Side-chain replacements in a minibinder against a Parcubacteria dehydrogenase

The starting design is a helical minibinder of 93 residues. It lays its second and third helices against a largely helical patch of its target, the D-isomer specific 2-hydroxyacid dehydrogenase NAD-binding protein from the Parcubacteria group.

Target sequence: MKTIALFQISGWEADYLKKKLETARLSVDVFGEGVDKASVSDYGRYDALSVFVGPQVSKEIIDKFSNLKLITARSTGFDHVDVVYARSKNIALGYVPNYGENTVAEFAMGLILTLTRKLYLGIDRIKEGEGFSFEGLEGFDLKEKTLGVVGAGRIGRHVIKMAKGFDMRVIAYDRNPKPEIAQELGFEYVSYDDLLKQSDIITFHVFYAPETHHIFNKSSLDKVKKGALIINTARGPVIETEALVLGLKKGIIGGAGLDVLEEEGVLKDEQGYWMRGANDDAKGVNMKTLLENHILFKMPNVVVTPHNAFNTREAKTRILDTDIANIASFFEKGAVQYPIP

Starting design: LKKEDIDQDKAFRELKAYARSQGLTSSDKVLRKFVEVSVDLFFIYNADDPNLTMQDFQNFLDFGQDIFVDIRREEIRNNPGGGYARLDYWADQ

Backbone model:
Amino acid sequence: MKTIALFQISGWEADYLKKKLETARLSVDVFGEGVDKASVSDYGRYDALSVFVGPQVSKEIIDKFSNLKLITARSTGFDHVDVVYARSKNIALGYVPNYGENTVAEFAMGLILTLTRKLYLGIDRIKEGEGFSFEGLEGFDLKEKTLGVVGAGRIGRHVIKMAKGFDMRVIAYDRNPKPEIAQELGFEYVSYDDLLKQSDIITFHVFYAPETHHIFNKSSLDKVKKGALIINTARGPVIETEALVLGLKKGIIGGAGLDVLEEEGVLKDEQGYWMRGANDDAKGVNMKTLLENHILFKMPNVVVTPHNAFNTREAKTRILDTDIANIASFFEKGAVQYPIP
Amino acid sequence: LKKEDIDQDKAFRELKAYARSQGLTSSDKVLRKFVEVSVDLFFIYNADDPNLTMQDFQNFLDFGQDIFVDIRREEIRNNPGGGYARLDYWADQ
Repeated sequence: MKTIALFQISGWEADYLKKKLETARLSVDVFGEGVDKASVSDYGRYDALSVFVGPQVSKEIIDKFSNLKLITARSTGFDHVDVVYARSKNIALGYVPNYGENTVAEFAMGLILTLTRKLYLGIDRIKEGEGFSFEGLEGFDLKEKTLGVVGAGRIGRHVIKMAKGFDMRVIAYDRNPKPEIAQELGFEYVSYDDLLKQSDIITFHVFYAPETHHIFNKSSLDKVKKGALIINTARGPVIETEALVLGLKKGIIGGAGLDVLEEEGVLKDEQGYWMRGANDDAKGVNMKTLLENHILFKMPNVVVTPHNAFNTREAKTRILDTDIANIASFFEKGAVQYPIP
Repeated sequence: LKKEDIDQDKAFRELKAYARSQGLTSSDKVLRKFVEVSVDLFFIYNADDPNLTMQDFQNFLDFGQDIFVDIRREEIRNNPGGGYARLDYWADQ
């Protein structure tokens, strides 16, 4: 019987994985902690381990698991796994290439509606006891407005389809346009500059790479339609934070919905940093961007969410199903379904 | 009002005194950098305003001082005797 160690998992997710793997006749032990901190009594009993991001699955960790045949990452990223060393030991490697295409797209549409209808202001007004009034809450319809989609990959195509359901005109910029997809979904590819000029709402769905670093920047402000809304569920550094603040202050940008921020790792790690007890005033903090992010938090036409666009039960279940598929396929057929490249 | 009109040593001393009044300490290097960044941002964000006053700068600095304290109180909240947290990122604790 093959035995699996699951790390960094608890609650319903652990119950789901354990039940499904046991149905596939695999023995399962669950650890809430990372592999680096969990109290494992016998590493040698495990044929496979399944991990999430963060703790390093180093050469040192791998060597503790003397009978290890498989490592799976419950993530699209695998920088925490020593892939080279694992391969040198003939350990198979699986991961989760995709899980949340509709989920992130739905969240982007949620940010759009939240901004266009000022939902956060109306909700806050009632919760703060400020009166049952719609004064100052006038919004606008999506119908016949232009949505500019920057990046028409898997997530972007879901956004396009949803926006068409709102009777929006959709234009897109993509480095690798696919005319057959544009015809199928009913949108037009345009240049990035034309997208900026024509869009009432601009939403970002690109990979972060050198060519998409600050693709929205100060020079973009000269080109955007006055009052355009900016939506970012991709990566923080896609948008230059100074340009965003300037655009909002000048009224060039009408509002922003942001699930991601530049230097967001510093903001997330503020809590982790404090938990470790380090108060290094000089350490690596981009203070300008940190202050700019806090300025954004205070703006009434800006909505910020804490990198939550992925976070639904269904998206998590797809991650878990992929992990199960990798593990079950490996022990049934000798290969994972989604090997680390 | 121009950037050279700003007495950054005075702003640093004011920030340091304010932080102490809130029960917080930080290195002079961090406090001076925060002032430098605040001055730079003030003039970046108000580049087109011909009527900037010293009061406008003081209002911006006061706003920045409150942000600085909020960030440092989050630092303390994660240690015994911590302060009040204002960041939405921590709501899911």

Every structure and binding change described here is a computational prediction, not an experimental observation.

On binder helix 2, Lys33, Phe34, Val37 and Leu41 cover the target's Met287, Lys288, Leu291 and Glu292. Further along, Ile44 meets target Glu242, Tyr45 lies against target Val245, Leu246 and Lys249, and Asp48, in a loop, forms a salt bridge with target Lys250. From helix 3, Phe63, Ile67 and Ile71 rest on the target's Leu290, Leu291, His294, Ile295 and Lys298. This design is the first running best.

1. What binding outcome should we expect from p.Tyr45Leu/p.Ala85Thr, relative to the starting design? Binding is predicted to improve, and both replacements carry forward. On helix 2, Leu45 keeps tyrosine's contacts with target Val245, Leu246 and Lys249 but gives up the hydrogen bond to Glu292. The binder shifts, bringing its Phe60 onto target Ile295. Loop position 85 has no lasting target contact before or after, so leucine is the likelier cause, though the pair cannot be separated.

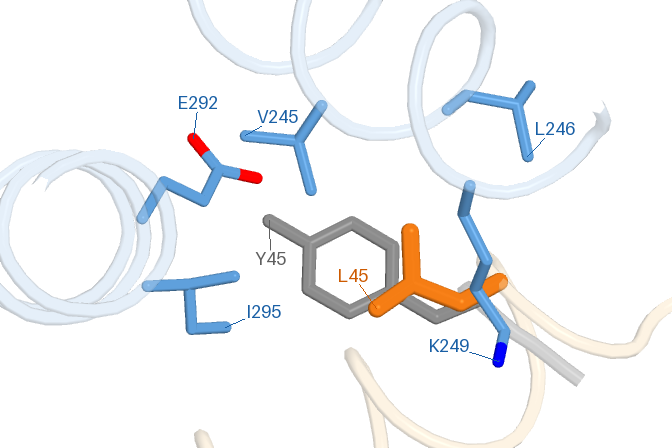
Binder p.Tyr45Leu beside target Val245, Leu246, Lys249 and Glu292, with the old side chain gray, the new one orange and target residues blue. Throughout, dashed lines are the polar contacts of just the one model drawn; some don't hold up in repeat predictions, and the text doesn't count them.

2. In your view, does p.Arg86Glu make the binder stick better to the target? No, it makes predicted binding worse. Arg86, on helix 4, touches target Val285; glutamate keeps that contact, adds Gly284 and forms a salt bridge with target Arg276. But the binder moves: its Lys33 and Val37 leave target Met287, and its Asp70 loses a salt bridge to target Lys298. These losses may outweigh the gains, which include new helix 3 contacts.

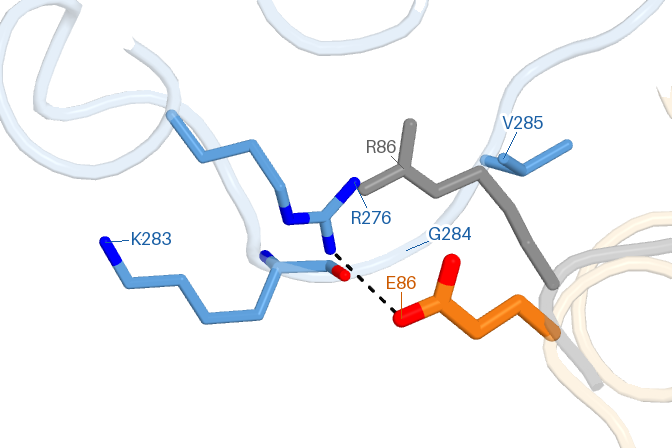
Binder p.Arg86Glu near target Arg276, Gly284 and Val285, with the old binder overlaid on the new pose.

3. Suppose we introduce p.Leu41Ile: what happens to binding? It is expected to improve, and this candidate becomes the running best. Leu41, on helix 2, by now touches only target Leu291 and Glu292, whereas isoleucine also reaches Lys288. Branching closer to the backbone may fit the same hydrophobic bulk more snugly against the lysine's hydrocarbon stem.

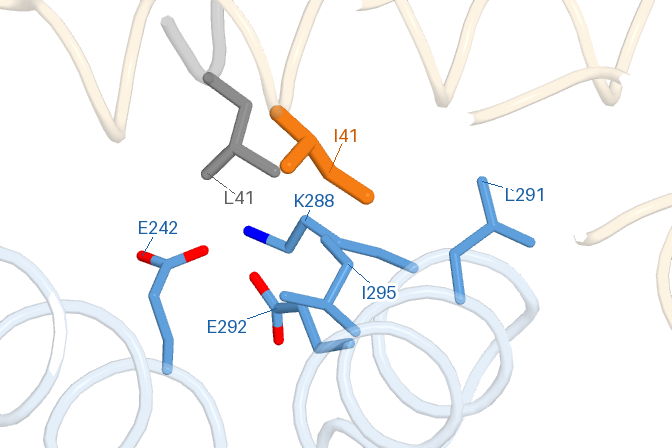
Binder p.Leu41Ile among target Lys288, Leu291 and Glu292.

4. For binding to the target, is p.Trp90Asn an upgrade or a downgrade? A predicted downgrade. Trp90, on helix 4, spreads its ring over target Val285, Asn286 and Met287, while the small, polar asparagine finds no stable partner. The binder also shifts, parting its Phe63 from target Ile295 and its Ile71 from target Leu290. The broad ring probably steadies this edge of the interface.

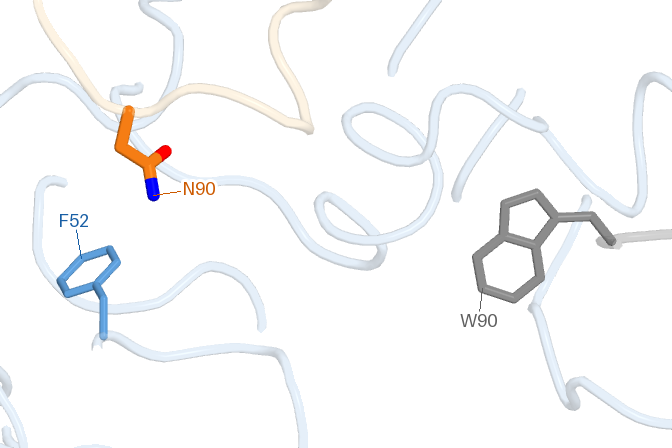
Binder p.Trp90Asn with target Phe52, the old binder superimposed on the new pose.

5. Does p.Leu45Arg give stronger binding than the running best? No, modelled binding weakens greatly. Leu45 sits against target Val245, Leu246 and Lys249, but the arginine candidate cannot be placed reliably, so its contacts are unknown. A long, positive side chain plausibly suits neither the nonpolar patch nor the neighboring lysine.

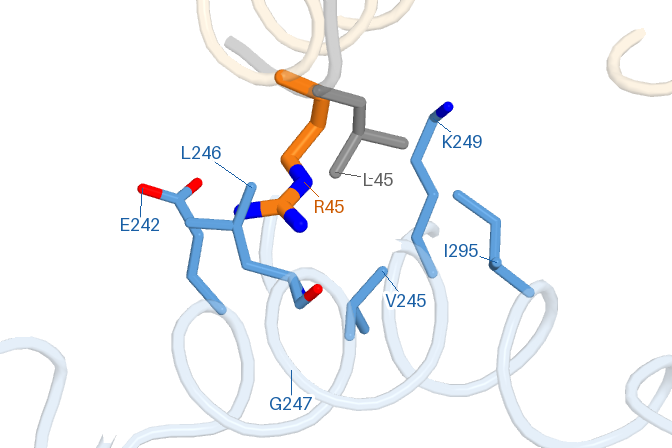
Binder p.Leu45Arg laid onto the earlier design's pose, near target Val245, Leu246 and Lys249.

6. How should p.Ile41Thr/p.Glu75Arg fare against the running best? Binding is predicted to be severely impaired. Thr41 retains target Leu291 but loses isoleucine's contacts with Lys288 and Glu292, and the binder adopts a different pose. Position 75, on helix 3, has no persistent target contact with either charge. A hydroxyl in a packed site may be costly, but the charge reversal could share the blame.

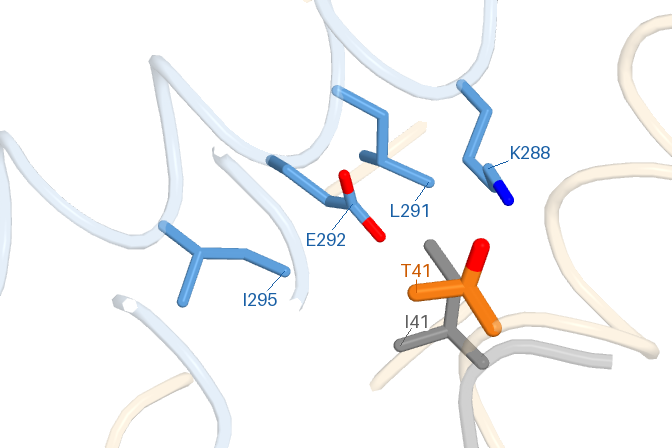
Binder p.Ile41Thr with target Lys288, Leu291, Glu292 and Ile295.

7. Would you say p.Ile41Val helps the binder hold on? No, computed binding stays roughly where it is, and the running best keeps isoleucine. Valine, one carbon smaller, still reaches target Lys288, Leu291 and Glu292. Both side chains are nonpolar and branch next to the backbone, which suggests that this shape matters more here than the extra carbon.

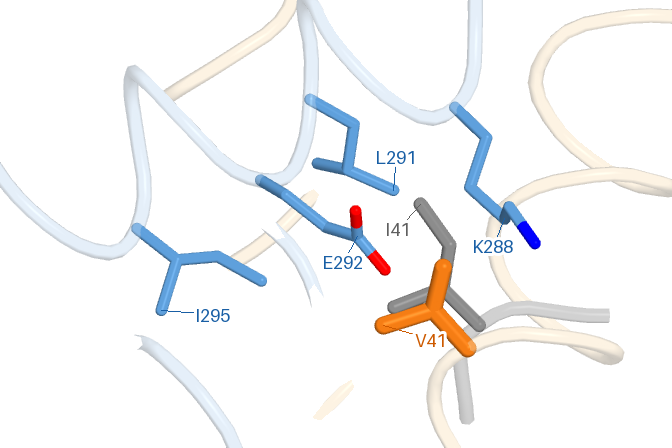
Binder p.Ile41Val beside target Lys288, Leu291 and Glu292.

8. If the binder takes p.Arg86Tyr, what becomes of its binding? It is expected to weaken sharply. In the current running best, Arg86 rests on target Val266; tyrosine keeps that contact and adds target Trp274 and Leu290. The contacts do not explain the decline, although arginine's charge or flexibility may supply something a ring cannot.

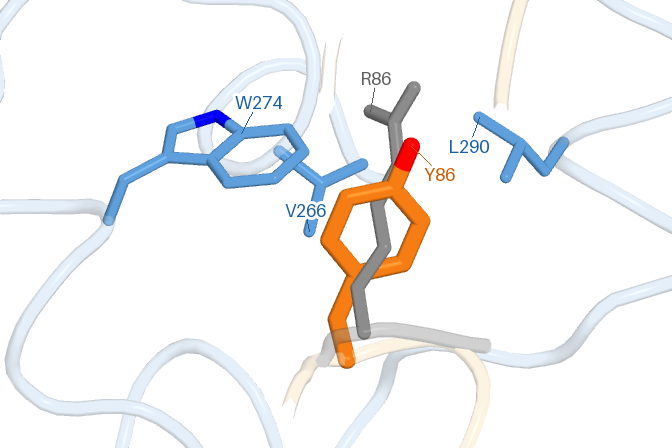
Binder p.Arg86Tyr near target Val266, Trp274 and Leu290, with the old binder overlaid on the new pose.

9. Is p.Ile41His a step up or a step down? A long step down in predicted binding. Where isoleucine nestles among target Lys288, Leu291 and Glu292, histidine yields no trustworthy arrangement of the complex. Its flat, polar ring may be a poor match for a site that accepts compact aliphatic groups.

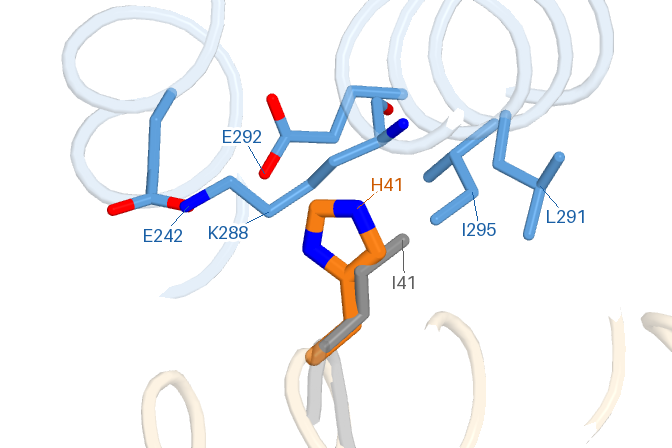
Binder p.Ile41His placed on the earlier design's pose, among target Lys288, Leu291 and Glu292.

10. Does p.Leu45Ile strengthen binding beyond that of the running best? No, computed binding falls steeply. Leucine's fit against target Val245, Leu246 and Lys249 gives way to a complex too uncertain to read contacts from. Size and hydrophobicity hardly change, so branching is a plausible cause: the same exchange that is favored at binder position 41 is disfavored one helical turn away.

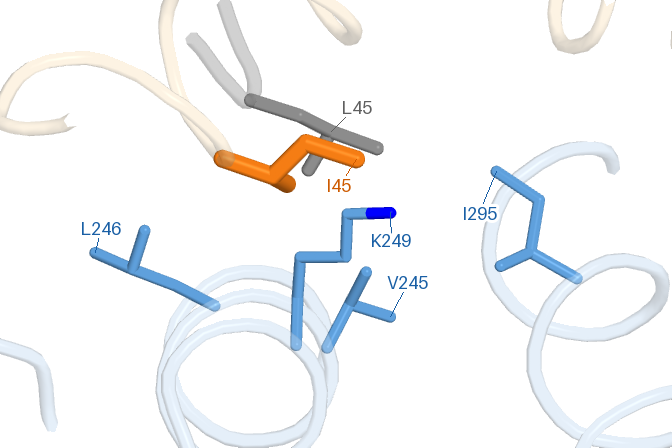
Binder p.Leu45Ile with target Val245, Leu246, Lys249 and Ile295.

11. Where should p.Ile67Thr leave binding, relative to the running best? Much impaired, by prediction. Ile67, on helix 3, lies against target His294 and Ile295; threonine keeps His294 but trades Ile295 for Leu291. The binder slides, making new contacts that include target Leu267 and Asp269, while its Asp70 loses the salt bridge to target Lys298. A smaller, more polar residue seems unable to hold this helix in place.

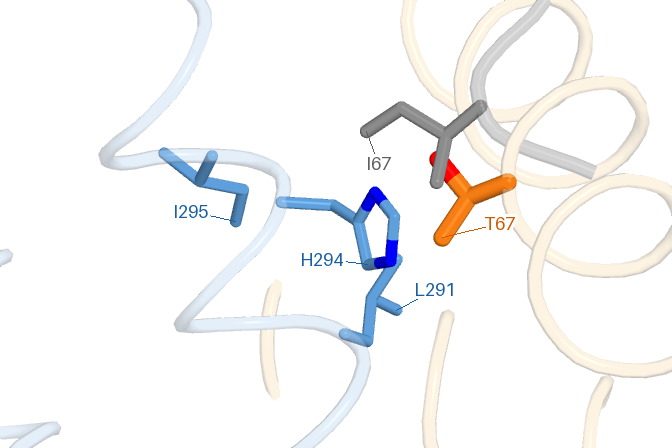
Binder p.Ile67Thr beside target Leu291, His294 and Ile295.

12. Do you think p.Arg86Ser makes the binder stick better? No, it makes modelled binding far worse. Arginine's contact with target Val266 disappears, and serine makes no regular contact in its place. The pose shifts, and binder Trp90 loses target Asn286. Short reach may contribute, but the larger glutamate and tyrosine also fall behind, pointing to arginine's combination of length and positive charge.

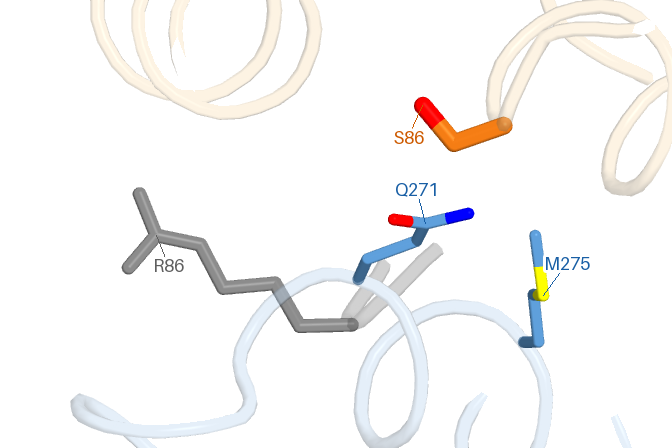
Binder p.Arg86Ser with target Gln271 and Met275, the old binder superimposed on the new pose.

13. Suppose p.Gly64Met goes into the binder: how does binding respond? It is predicted to improve greatly, and this candidate becomes the running best. Gly64, on helix 3, has no side chain to offer the target. Methionine reaches target Leu291 and Ile295, and binder Ile67 gains a contact with target Lys298. The flexible, nonpolar chain probably fills vacant space, and replacing glycine may also stabilize the helix.

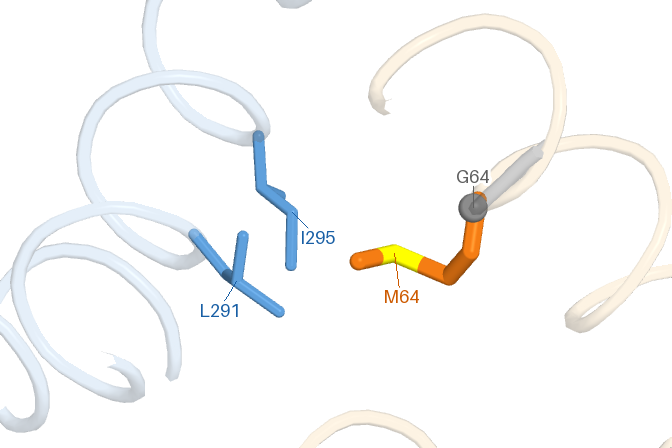
Binder p.Gly64Met beside target Leu291 and Ile295.

14. Is p.Ser38Met/p.Ile67Glu an upgrade or a downgrade? A large downgrade in expected binding. Position 38, on helix 2, only grazes target Leu291 with either residue. Glu67 gains a hydrogen bond to target His294 and a salt bridge to Lys298, but loses isoleucine's contact with Ile295. Binder Arg86 and Trp90 also lose their bonds to target Glu263, and Arg86 leaves target Leu290. The threonine result casts suspicion on polarity at position 67, though neither replacement is tested alone.

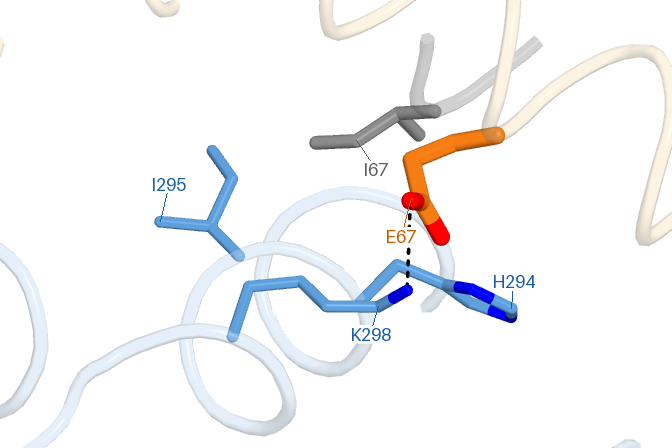
Binder p.Ile67Glu with target His294, Ile295 and Lys298.

15. Does p.Lys33Arg bring tighter binding than the running best? No, predicted binding is much weaker. Both side chains are positive, and both lean from helix 2 onto target Met287. The losses lie elsewhere: binder Ile71 leaves target Leu290, while binder Arg86 and Trp90 lose their salt bridge and hydrogen bond to target Glu263. The local contact does not reveal why so conservative a replacement reaches so far.

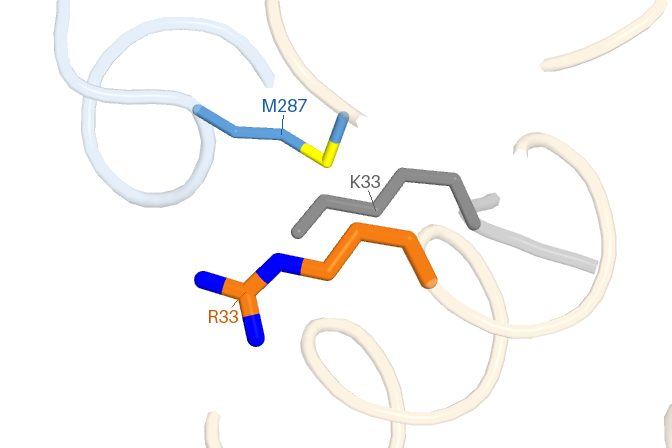
Binder p.Lys33Arg beside target Met287.

16. What outcome should we expect for p.Val37Met against the running best? Binding is computed to be greatly impaired. Val37, on helix 2, touches target Met287, Lys288 and Leu291; methionine loses Met287. As the pose shifts, binder Lys33, Ile41 and Ile71 part from target Met287, Glu292 and Leu290 respectively, and binder Glu74 nears the like charge of target Glu270. The longer chain may crowd a space that valine already fills.

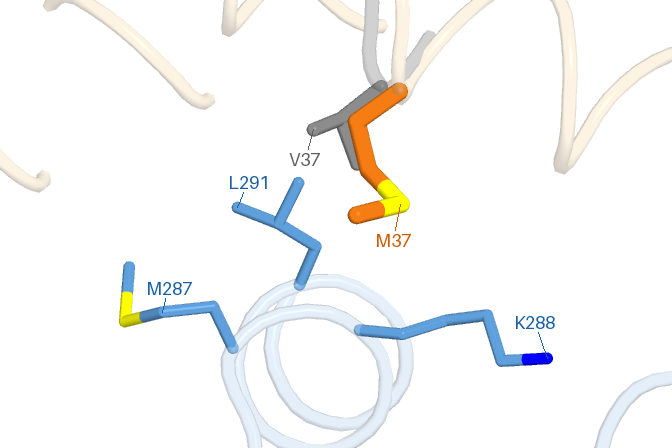
Binder p.Val37Met among target Met287, Lys288 and Leu291.

17. Would you expect p.Leu45Glu to improve the binder's grip? No, predicted binding becomes far worse. Glutamate keeps leucine's contacts with target Val245 and Lys249 but loses Leu246, and no salt bridge to the lysine appears. Holding a charge against this largely nonpolar patch probably costs hydration with little in return.

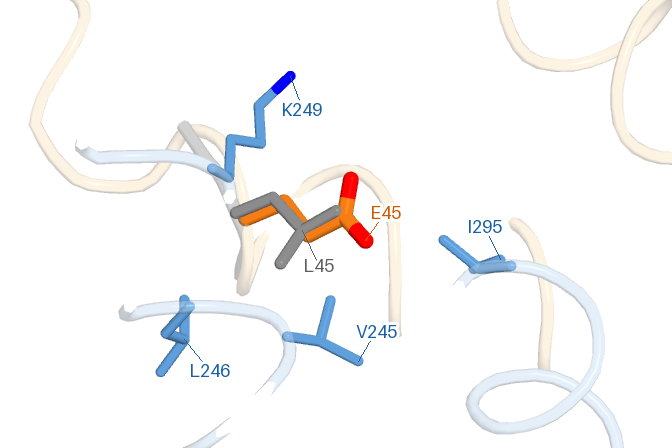
Binder p.Leu45Glu beside target Val245, Leu246 and Lys249.

The overall best is candidate 13, which carries p.Leu41Ile/p.Tyr45Leu/p.Gly64Met/p.Ala85Thr. It is predicted to bind far better than the starting design, and its interface is modelled with confidence.

Final design: LKKEDIDQDKAFRELKAYARSQGLTSSDKVLRKFVEVSVDIFFILNADDPNLTMQDFQNFLDFMQDIFVDIRREEIRNNPGGGYTRLDYWADQ

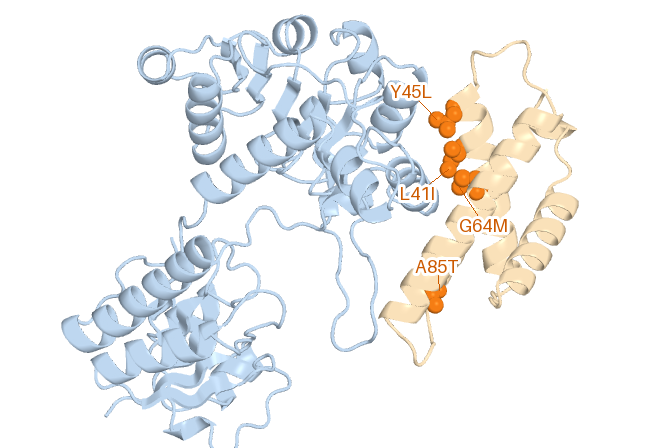
The whole final complex, with the target pale blue, the binder pale orange and side chains that differ from the start as orange spheres.

What, then, does this target want from a binder? The predictions favor closely fitted nonpolar side chains around target Leu291 and Ile295. On binder helix 2, that means a compact valine at 37 and isoleucine or valine at 41, with leucine at 45 covering target Val245 and Leu246. On helix 3, it means methionine at 64 and isoleucine at 67, flanked by Phe60, Phe63 and Ile71.

Around that core, the predictions favor keeping binder Lys33 on target Met287, a long, positive Arg86 paired with target Glu263, and a broad Trp90 that bonds to the same glutamate while covering nearby loop residues. Binder Asp48 and Asp70 form salt bridges with target Lys250 and Lys298, though no candidate tests them directly.

The predictions argue against polar or charged residues at binder positions 41, 45 and 67, extra length at 37, and any assumption that similar residues are interchangeable at 33 or 45. They favor adding a contact where there is room for it, provided the rest of the interface stays intact.